User: The target is bacterial large ribosomal subunit protein uL18: MKKELKKIKQNKKQRQTRVRFKISGTGSRPRLSVFRSNRGLYLQLINDERNKTIVSVNAKEVKDKGTKKELSALAGKLLAQKAMEQGIKEAVFDRGGNKYHGRIKAVAEAAREAGLKI
The starting design is a 66-residue minibinder: GEEEDHYGVSPEERERRLERFIRTMENRIRELEEEGSRAARRMAALTKEMLRMMREDLAEIRRAMQ

Backbone model:
């Protein structure tokens, strides 16, 4: 009787749950969001009040050669430079559940070194 | 060995975060297209290319969850 208990959908429904993190950014202190994938490292500064990405950087945009960590640091620095061009001096760092080490740490430290208060 | 870095987060969490990332990028594209300047249009096109790659990543994450 329970074999077609729709075991399928319970699991799929969990994936569709609208889960939202509430780390929130503003125009003056946007959220620095980092996402790692096999295809790259994506960075954004997001004004959540206006639902607007202020700047973004894909690590692939960094044309330099180097280790993944070095390229991540350069991407974080580039993001901070773009932020300063818009008068932004602070950000709320959103690790996105990633551990604070490796490329994630390199992004944050380089952005901080470039002048972004995190 | 850096490929394992994305493994430290559950697929469900990765899916949710990437979906949000995609939505903010979609909103950025819409704003750029509404601005309409030549520079904004070029930026929108580049952002659409990044969005395509992110959608491929999302599809991969979803397949891993099934």
How does it sit?

Expert: All structures and outcomes here are computed, with nothing measured. The binder's first helix lies across the target's strands, around target Phe35 and Gln44. Its second helix meets target Tyr42 and a loop bearing Ser37 and Arg39, while its opening loop reaches target Gly97. Swaps are always in the binder, and the partners they touch belong to the target. Each mutant is compared with the template, the best design so far.

User: Leu18 rests on target Phe35. Is Leu18Ile favourable or unfavourable for binding?

Expert: Neither; it looks neutral in the model. Isoleucine still touches Phe35, so a similar hydrophobic side chain apparently suffices. Only improvements are carried forward, so Leu18 stays.

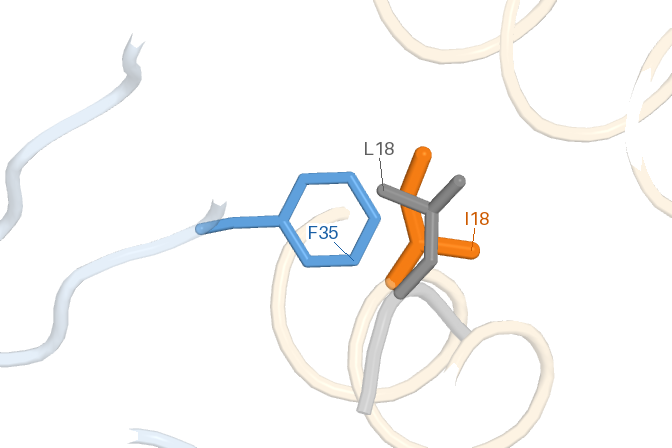
Leu18Ile beside target Phe35, with the old side chain gray, the new one orange and the target blue. Throughout, dashed lines are the polar contacts of just the one model drawn; the text counts only contacts that most of the models share.

User: Thr24 hydrogen-bonds to target Gln44 and Thr53; Asp57 bonds to Ser37 and Tyr42 and pairs with Arg39. Are Thr24Asn and Asp57Tyr likely to reinforce the interaction?

Expert: No, it is predicted to be undermined, and no reliable pose emerges. Losing aspartate's charge is a plausible cause, though the swaps are not separated.

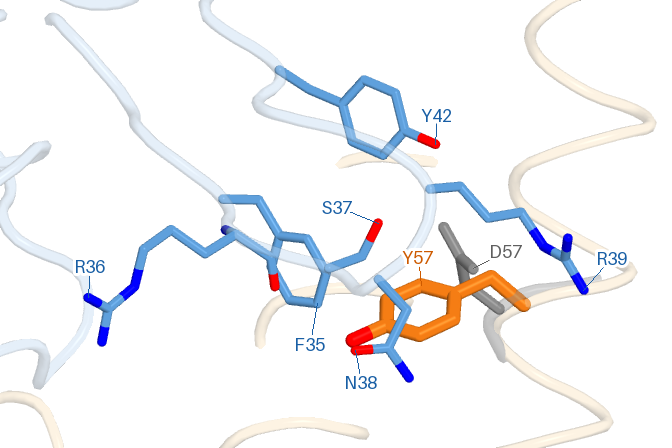
Asp57Tyr overlaid on the template's pose, near target Ser37, Arg39 and Tyr42.

User: Arg14 hydrogen-bonds to target Arg36's backbone, and Thr24 to Gln44. Good or bad for binding: Arg14Tyr with Thr24Leu?

Expert: Bad, by prediction, with the binder's placement uncertain. Leucine's side chain cannot hydrogen-bond and tyrosine may miss arginine's partner, so either could contribute.

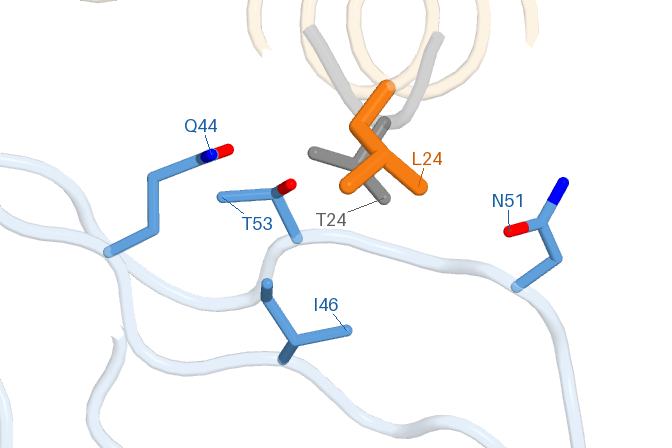
Thr24Leu near target Gln44, Ile46, Asn51 and Thr53.

User: Does Asp57Met alone, replacing the partner of target Ser37, Arg39 and Tyr42, tighten or loosen the modelled complex?

Expert: It loosens the modelled complex, leaving no dependable pose. Uncharged methionine probably cannot replace the carboxylate's salt bridge and hydrogen bonds.

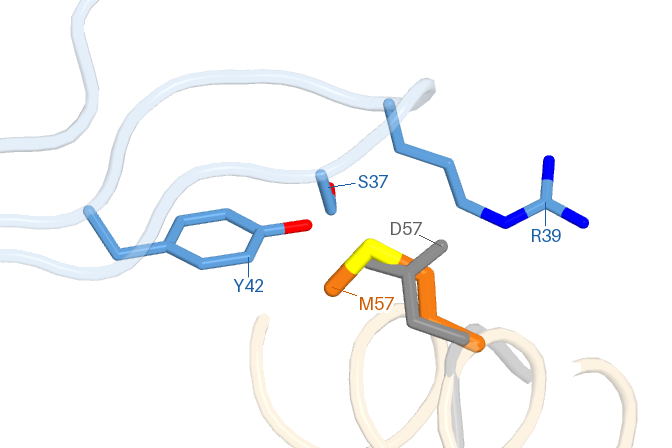
Asp57Met overlaid on the template's pose, beside target Ser37, Arg39 and Tyr42.

User: Arg17 touches target Phe35 and Gly96 and pairs with Asp94; Thr24 bonds to Gln44. Evaluate the effect of Arg17Lys plus Thr24Asn on affinity.

Expert: No discernible effect is predicted. Lys17 loses Asp94 but keeps Phe35 and bonds to Val34's backbone, perhaps compensating. Asn24 only brushes the target.

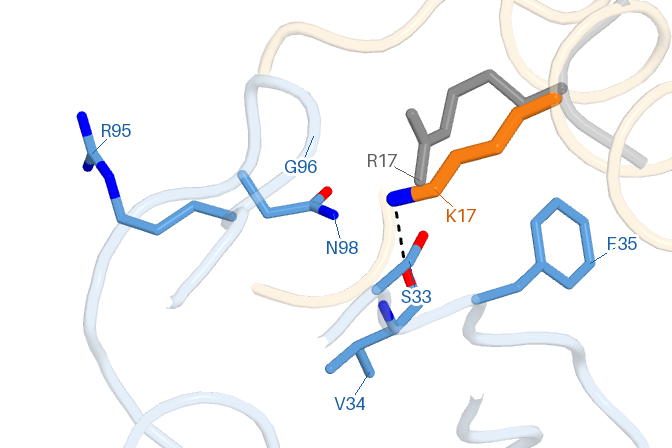
Arg17Lys near target Val34, Phe35 and Gly96, with the template overlaid on the mutant's pose.

User: Does Leu18Lys, at the contact with target Phe35, push affinity up or down?

Expert: Down, the model suggests, and the pose becomes unclear. A charged tip probably suits this hydrophobic contact less than leucine or isoleucine does.

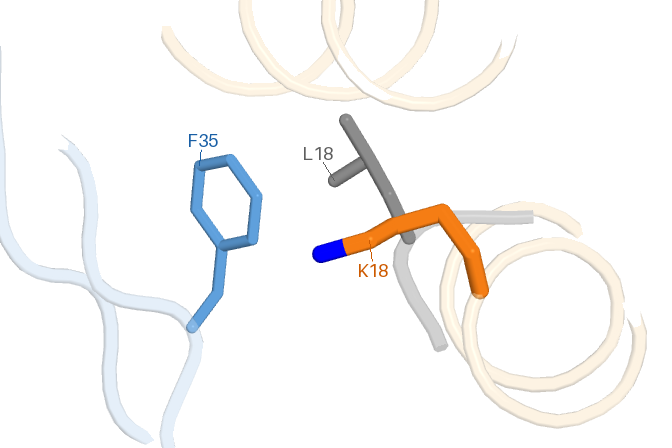
Leu18Lys beside target Phe35.

User: Glu15 has no steady partner, while Leu18 touches target Phe35. State whether Glu15Arg with Leu18Phe is favourable or unfavourable.

Expert: Neither; the prediction is neutral. Binder Arg15 stays unengaged, and Phe18 meets both Phe35 and Tyr42. The pose shifts, trading contacts elsewhere, which may offset the added packing.

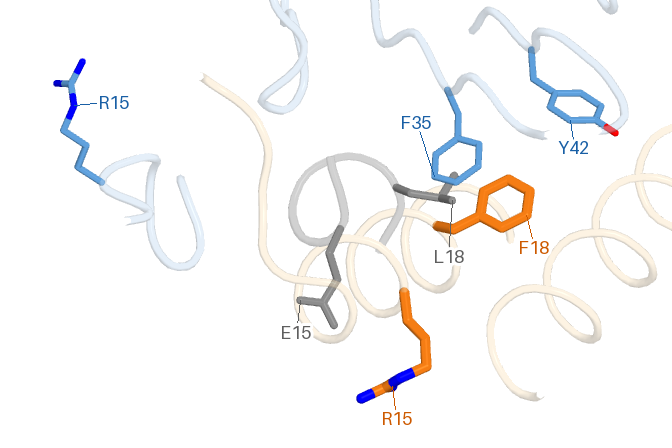
Leu18Phe and Glu15Arg with the target's Arg15, Phe35 and Tyr42.

User: His6 grazes target Arg36; Arg28 bonds to the backbone of Thr53 and Ile54. Are His6Tyr and Arg28Asn likely to reinforce the interaction?

Expert: No, it is expected to stay as is. In a shifted pose, Tyr6 leans on Lys99, while Asn28 touches Thr53 without those bonds. Gains and losses may cancel.

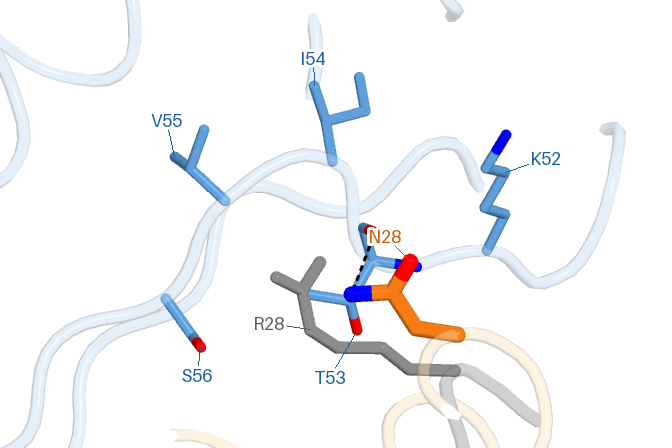
Arg28Asn beside the target strand around Thr53 and Ile54.

User: Val9, in the opening loop, sits against target Gly97. Good or bad for binding: Val9Met?

Expert: Good, by prediction, and this mutant becomes the template. Met9 still meets Gly97, while binder Thr24 gains contact with target Lys52, and binder Met50 with target Val57. The longer, flexible side chain may seat the binder better.

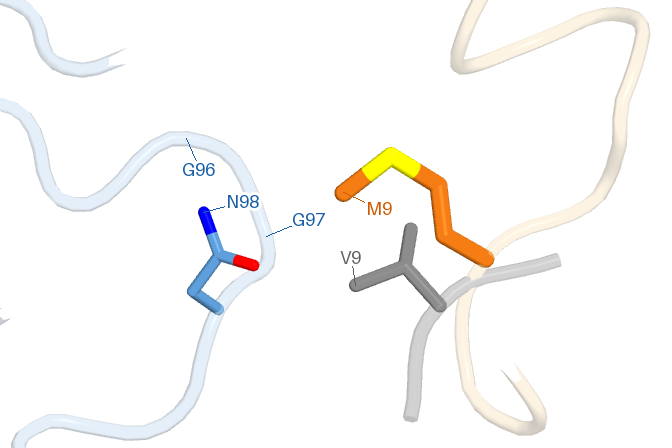
Val9Met beside target Gly96, Gly97 and Asn98.

User: Glu2 skims target Lys68; Phe21 nestles among Ser33, Val34, Phe35, Tyr42 and Gln44. Do Glu2Leu and Phe21Arg tighten or loosen the complex?

Expert: Neither; modelled binding is about the same, but the pose is different. Leu2 is unengaged and Arg21 only brushes Phe35, Arg36, Gly96 and Asn98, so this is no evidence that arginine fits phenylalanine's site.

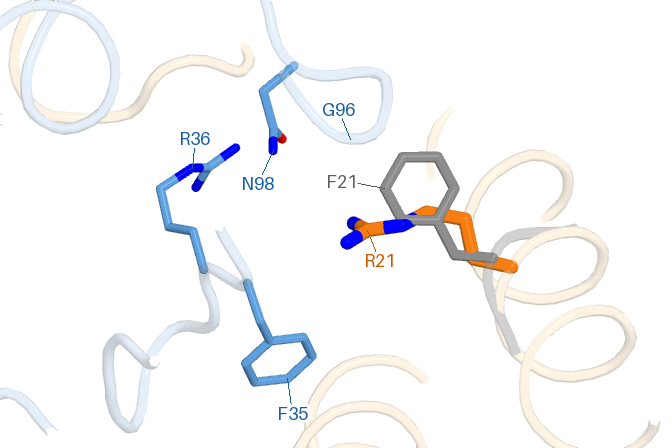
Phe21Arg near target Phe35, Arg36, Gly96 and Asn98, with the template overlaid on the mutant's pose.

User: Arg14 now just grazes target Phe35, Arg36 and Ser37; Asp57 retains Ser37, Arg39 and Tyr42. Evaluate Arg14Pro with Asp57Gln.

Expert: Predicted affinity decreases, and the model cannot place the binder confidently. Proline may disturb the first helix, and glutamine lacks the charge that pairs with Arg39.

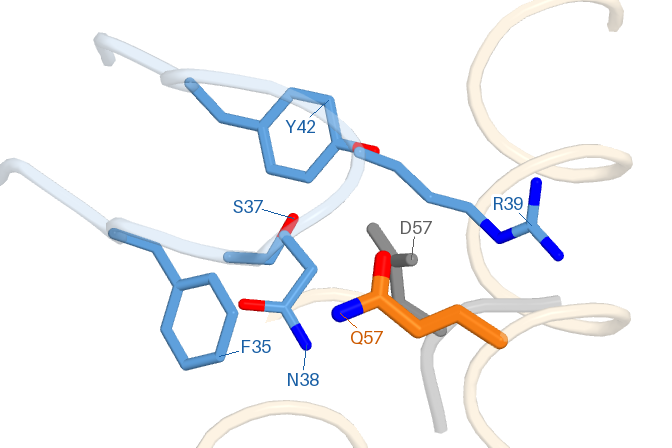
Asp57Gln overlaid on the template's pose, near target Ser37, Arg39 and Tyr42.

User: Phe21 lies on the strands around target Phe35 and Tyr42; Arg23 hardly reaches Asn51. In your opinion, do Phe21Tyr and Arg23Lys push affinity up or down?

Expert: Down, as computed, with no trustworthy pose. Tyrosine's hydroxyl might be hard to accommodate in that site, but the lysine cannot be ruled out.

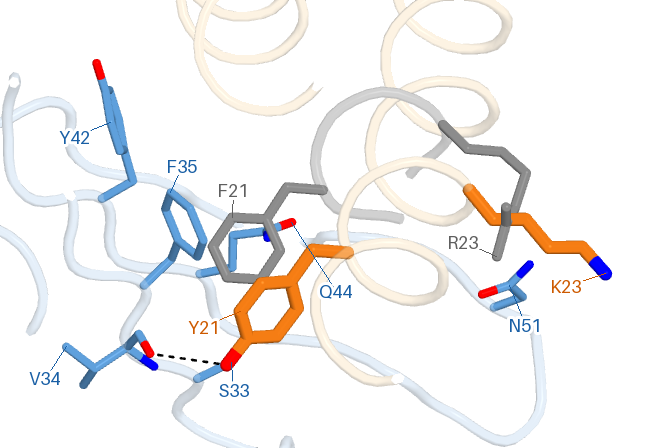
Phe21Tyr and Arg23Lys near target Phe35, Tyr42, Gln44 and Asn51.

User: Thr24 now bonds to target Gln44 and Thr53 and touches Asn51 and Lys52; Met43, in the second helix, has no lasting contact. Is Thr24Asn with Met43Glu favourable or unfavourable?

Expert: Favourable in the model, and both join the template. Asn24 keeps just the Gln44 bond, and Glu43 has no steady partner, although binder Phe21 gains a backbone hydrogen bond to Gln44. These contacts do not clearly explain the gain, and neither swap can be credited alone.

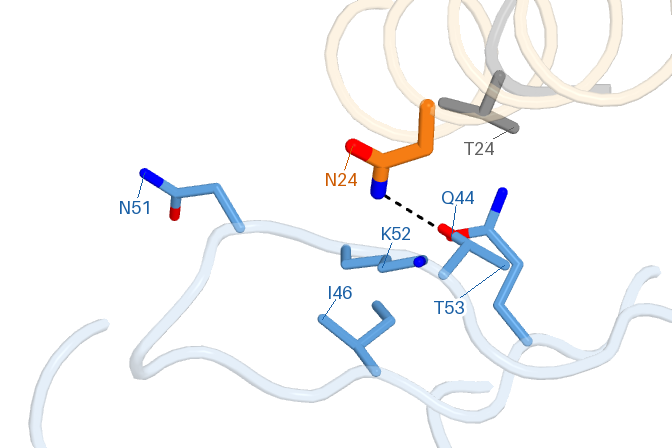
Thr24Asn near target Gln44, Asn51, Lys52 and Thr53.

User: Met25 presses against target Gln44, Thr53 and Ser56; Glu60 pairs with Arg39. Are Met25Ala and Glu60Asp likely to reinforce the interaction?

Expert: Yes, it is predicted to be greatly reinforced, making this the template. Ala25 scarcely meets Gln44, and Asp60 keeps the salt bridge. Binder Arg17, Arg28 and Leu46 gain contacts with the target's Asp94 backbone, Val55 and Glu61, respectively. Shorter side chains may let the helices settle closer, though each swap's share is unknown.

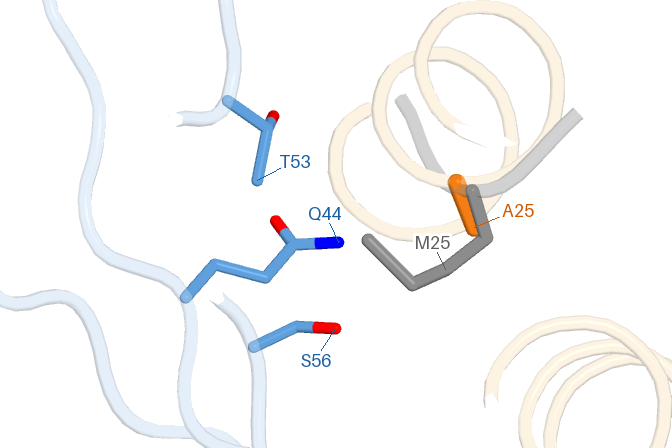
Met25Ala beside target Gln44, Thr53 and Ser56.

User: His6 is now unengaged; Arg17 bonds to target Ser33 and Val34, touches Phe35 and Gly96, and pairs with Asp94. Good or bad: His6Leu with Arg17Glu?

Expert: Neither good nor bad, by prediction. Leu6 grazes Arg36. Glu17 keeps Ser33 and Phe35 and forms a salt bridge with target Arg20, perhaps offsetting repulsion from Asp94.

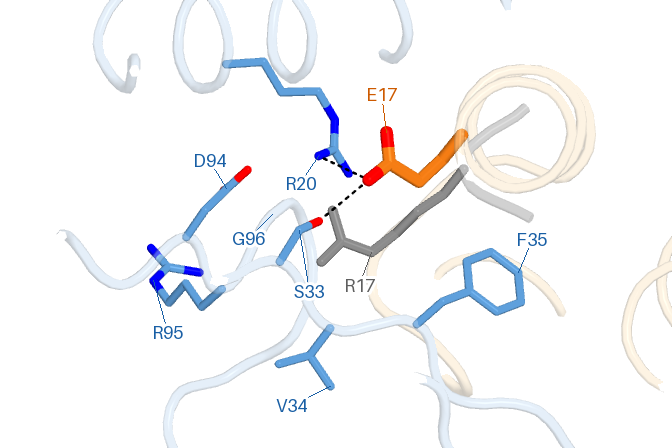
Arg17Glu among target Arg20, Ser33, Phe35 and Asp94.

User: Asp5 lightly touches target Arg36, and His6 has no regular partner. Do Asp5Gly and His6Lys tighten or loosen the complex?

Expert: Neither; modelled binding is essentially unchanged. Neither new residue holds a contact, suggesting this stretch of loop contributes little.

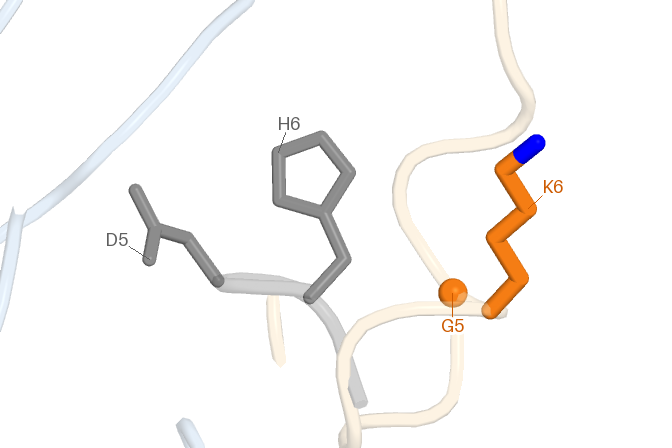
Asp5Gly and His6Lys, with the template overlaid on the mutant's pose and no target residue close enough to draw.

User: Tyr7, in the same loop, lies against target Lys99. Evaluate the effect of Tyr7Asp.

Expert: There is no discernible effect on predicted affinity. Asp7 pairs with Arg36, touches Asn98, and hydrogen-bonds to His101 and the backbone of Lys99. The cost of stripping water from these polar groups may cancel the new bonds.

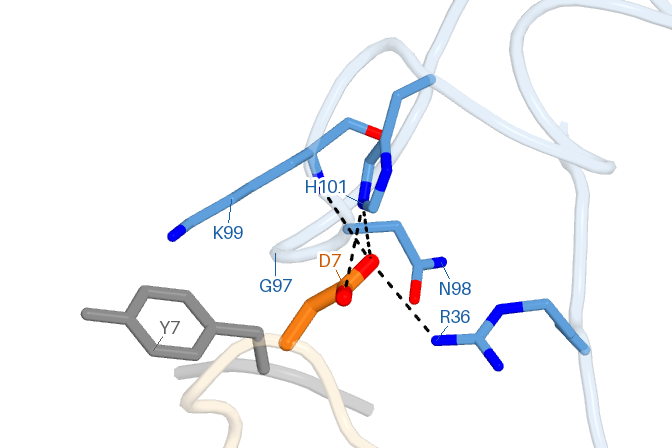
Tyr7Asp among target Arg36, Asn98, Lys99 and His101.

User: Which design ranks best overall, and what does this target want from a binder?

Expert: The template carrying Val9Met, Thr24Asn, Met25Ala, Met43Glu and Glu60Asp is predicted to bind far better than the start: GEEEDHYGMSPEERERRLERFIRNAENRIRELEEEGSRAARREAALTKEMLRMMREDLADIRRAMQ

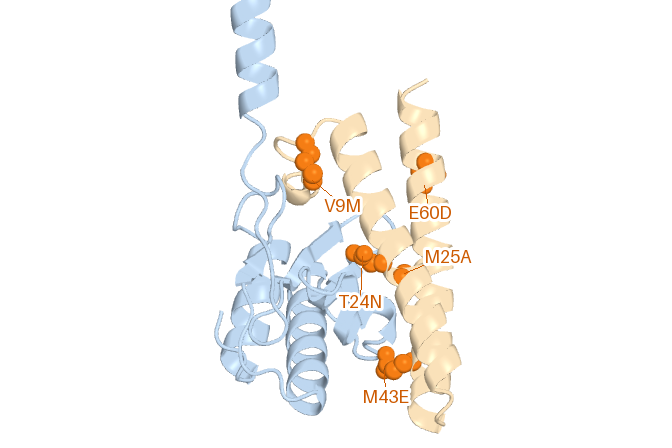
The final complex, with the target pale blue, the binder pale orange and side chains that differ from the start as orange spheres.

The predictions favor a hydrophobic centre, with binder Leu18, Phe21, Met50, Met53 and Met54 covering target Phe35 and Tyr42. Beside it, acidic binder residues Glu56, Asp57 and Asp60 surround target Arg39; every mutant replacing Asp57 fares worse.

They also favor methionine at binder position 9, against target Gly97, and two pairs of swaps: small Ala25 with Asp60, and polar Asn24 with Glu43, which forms a salt bridge with target Lys82 in the final model. Binder Arg17 and Arg28 bond to the target's backbone, but mutants replacing them hold level, as do those at loop positions 5 to 7.

The predictions argue against removing the charge at 57 or putting lysine at 18, where hydrophobic side chains are tolerated. Less certainly, because each comes with another swap, they disfavor proline or tyrosine at 14, tyrosine at 21 and leucine at 24.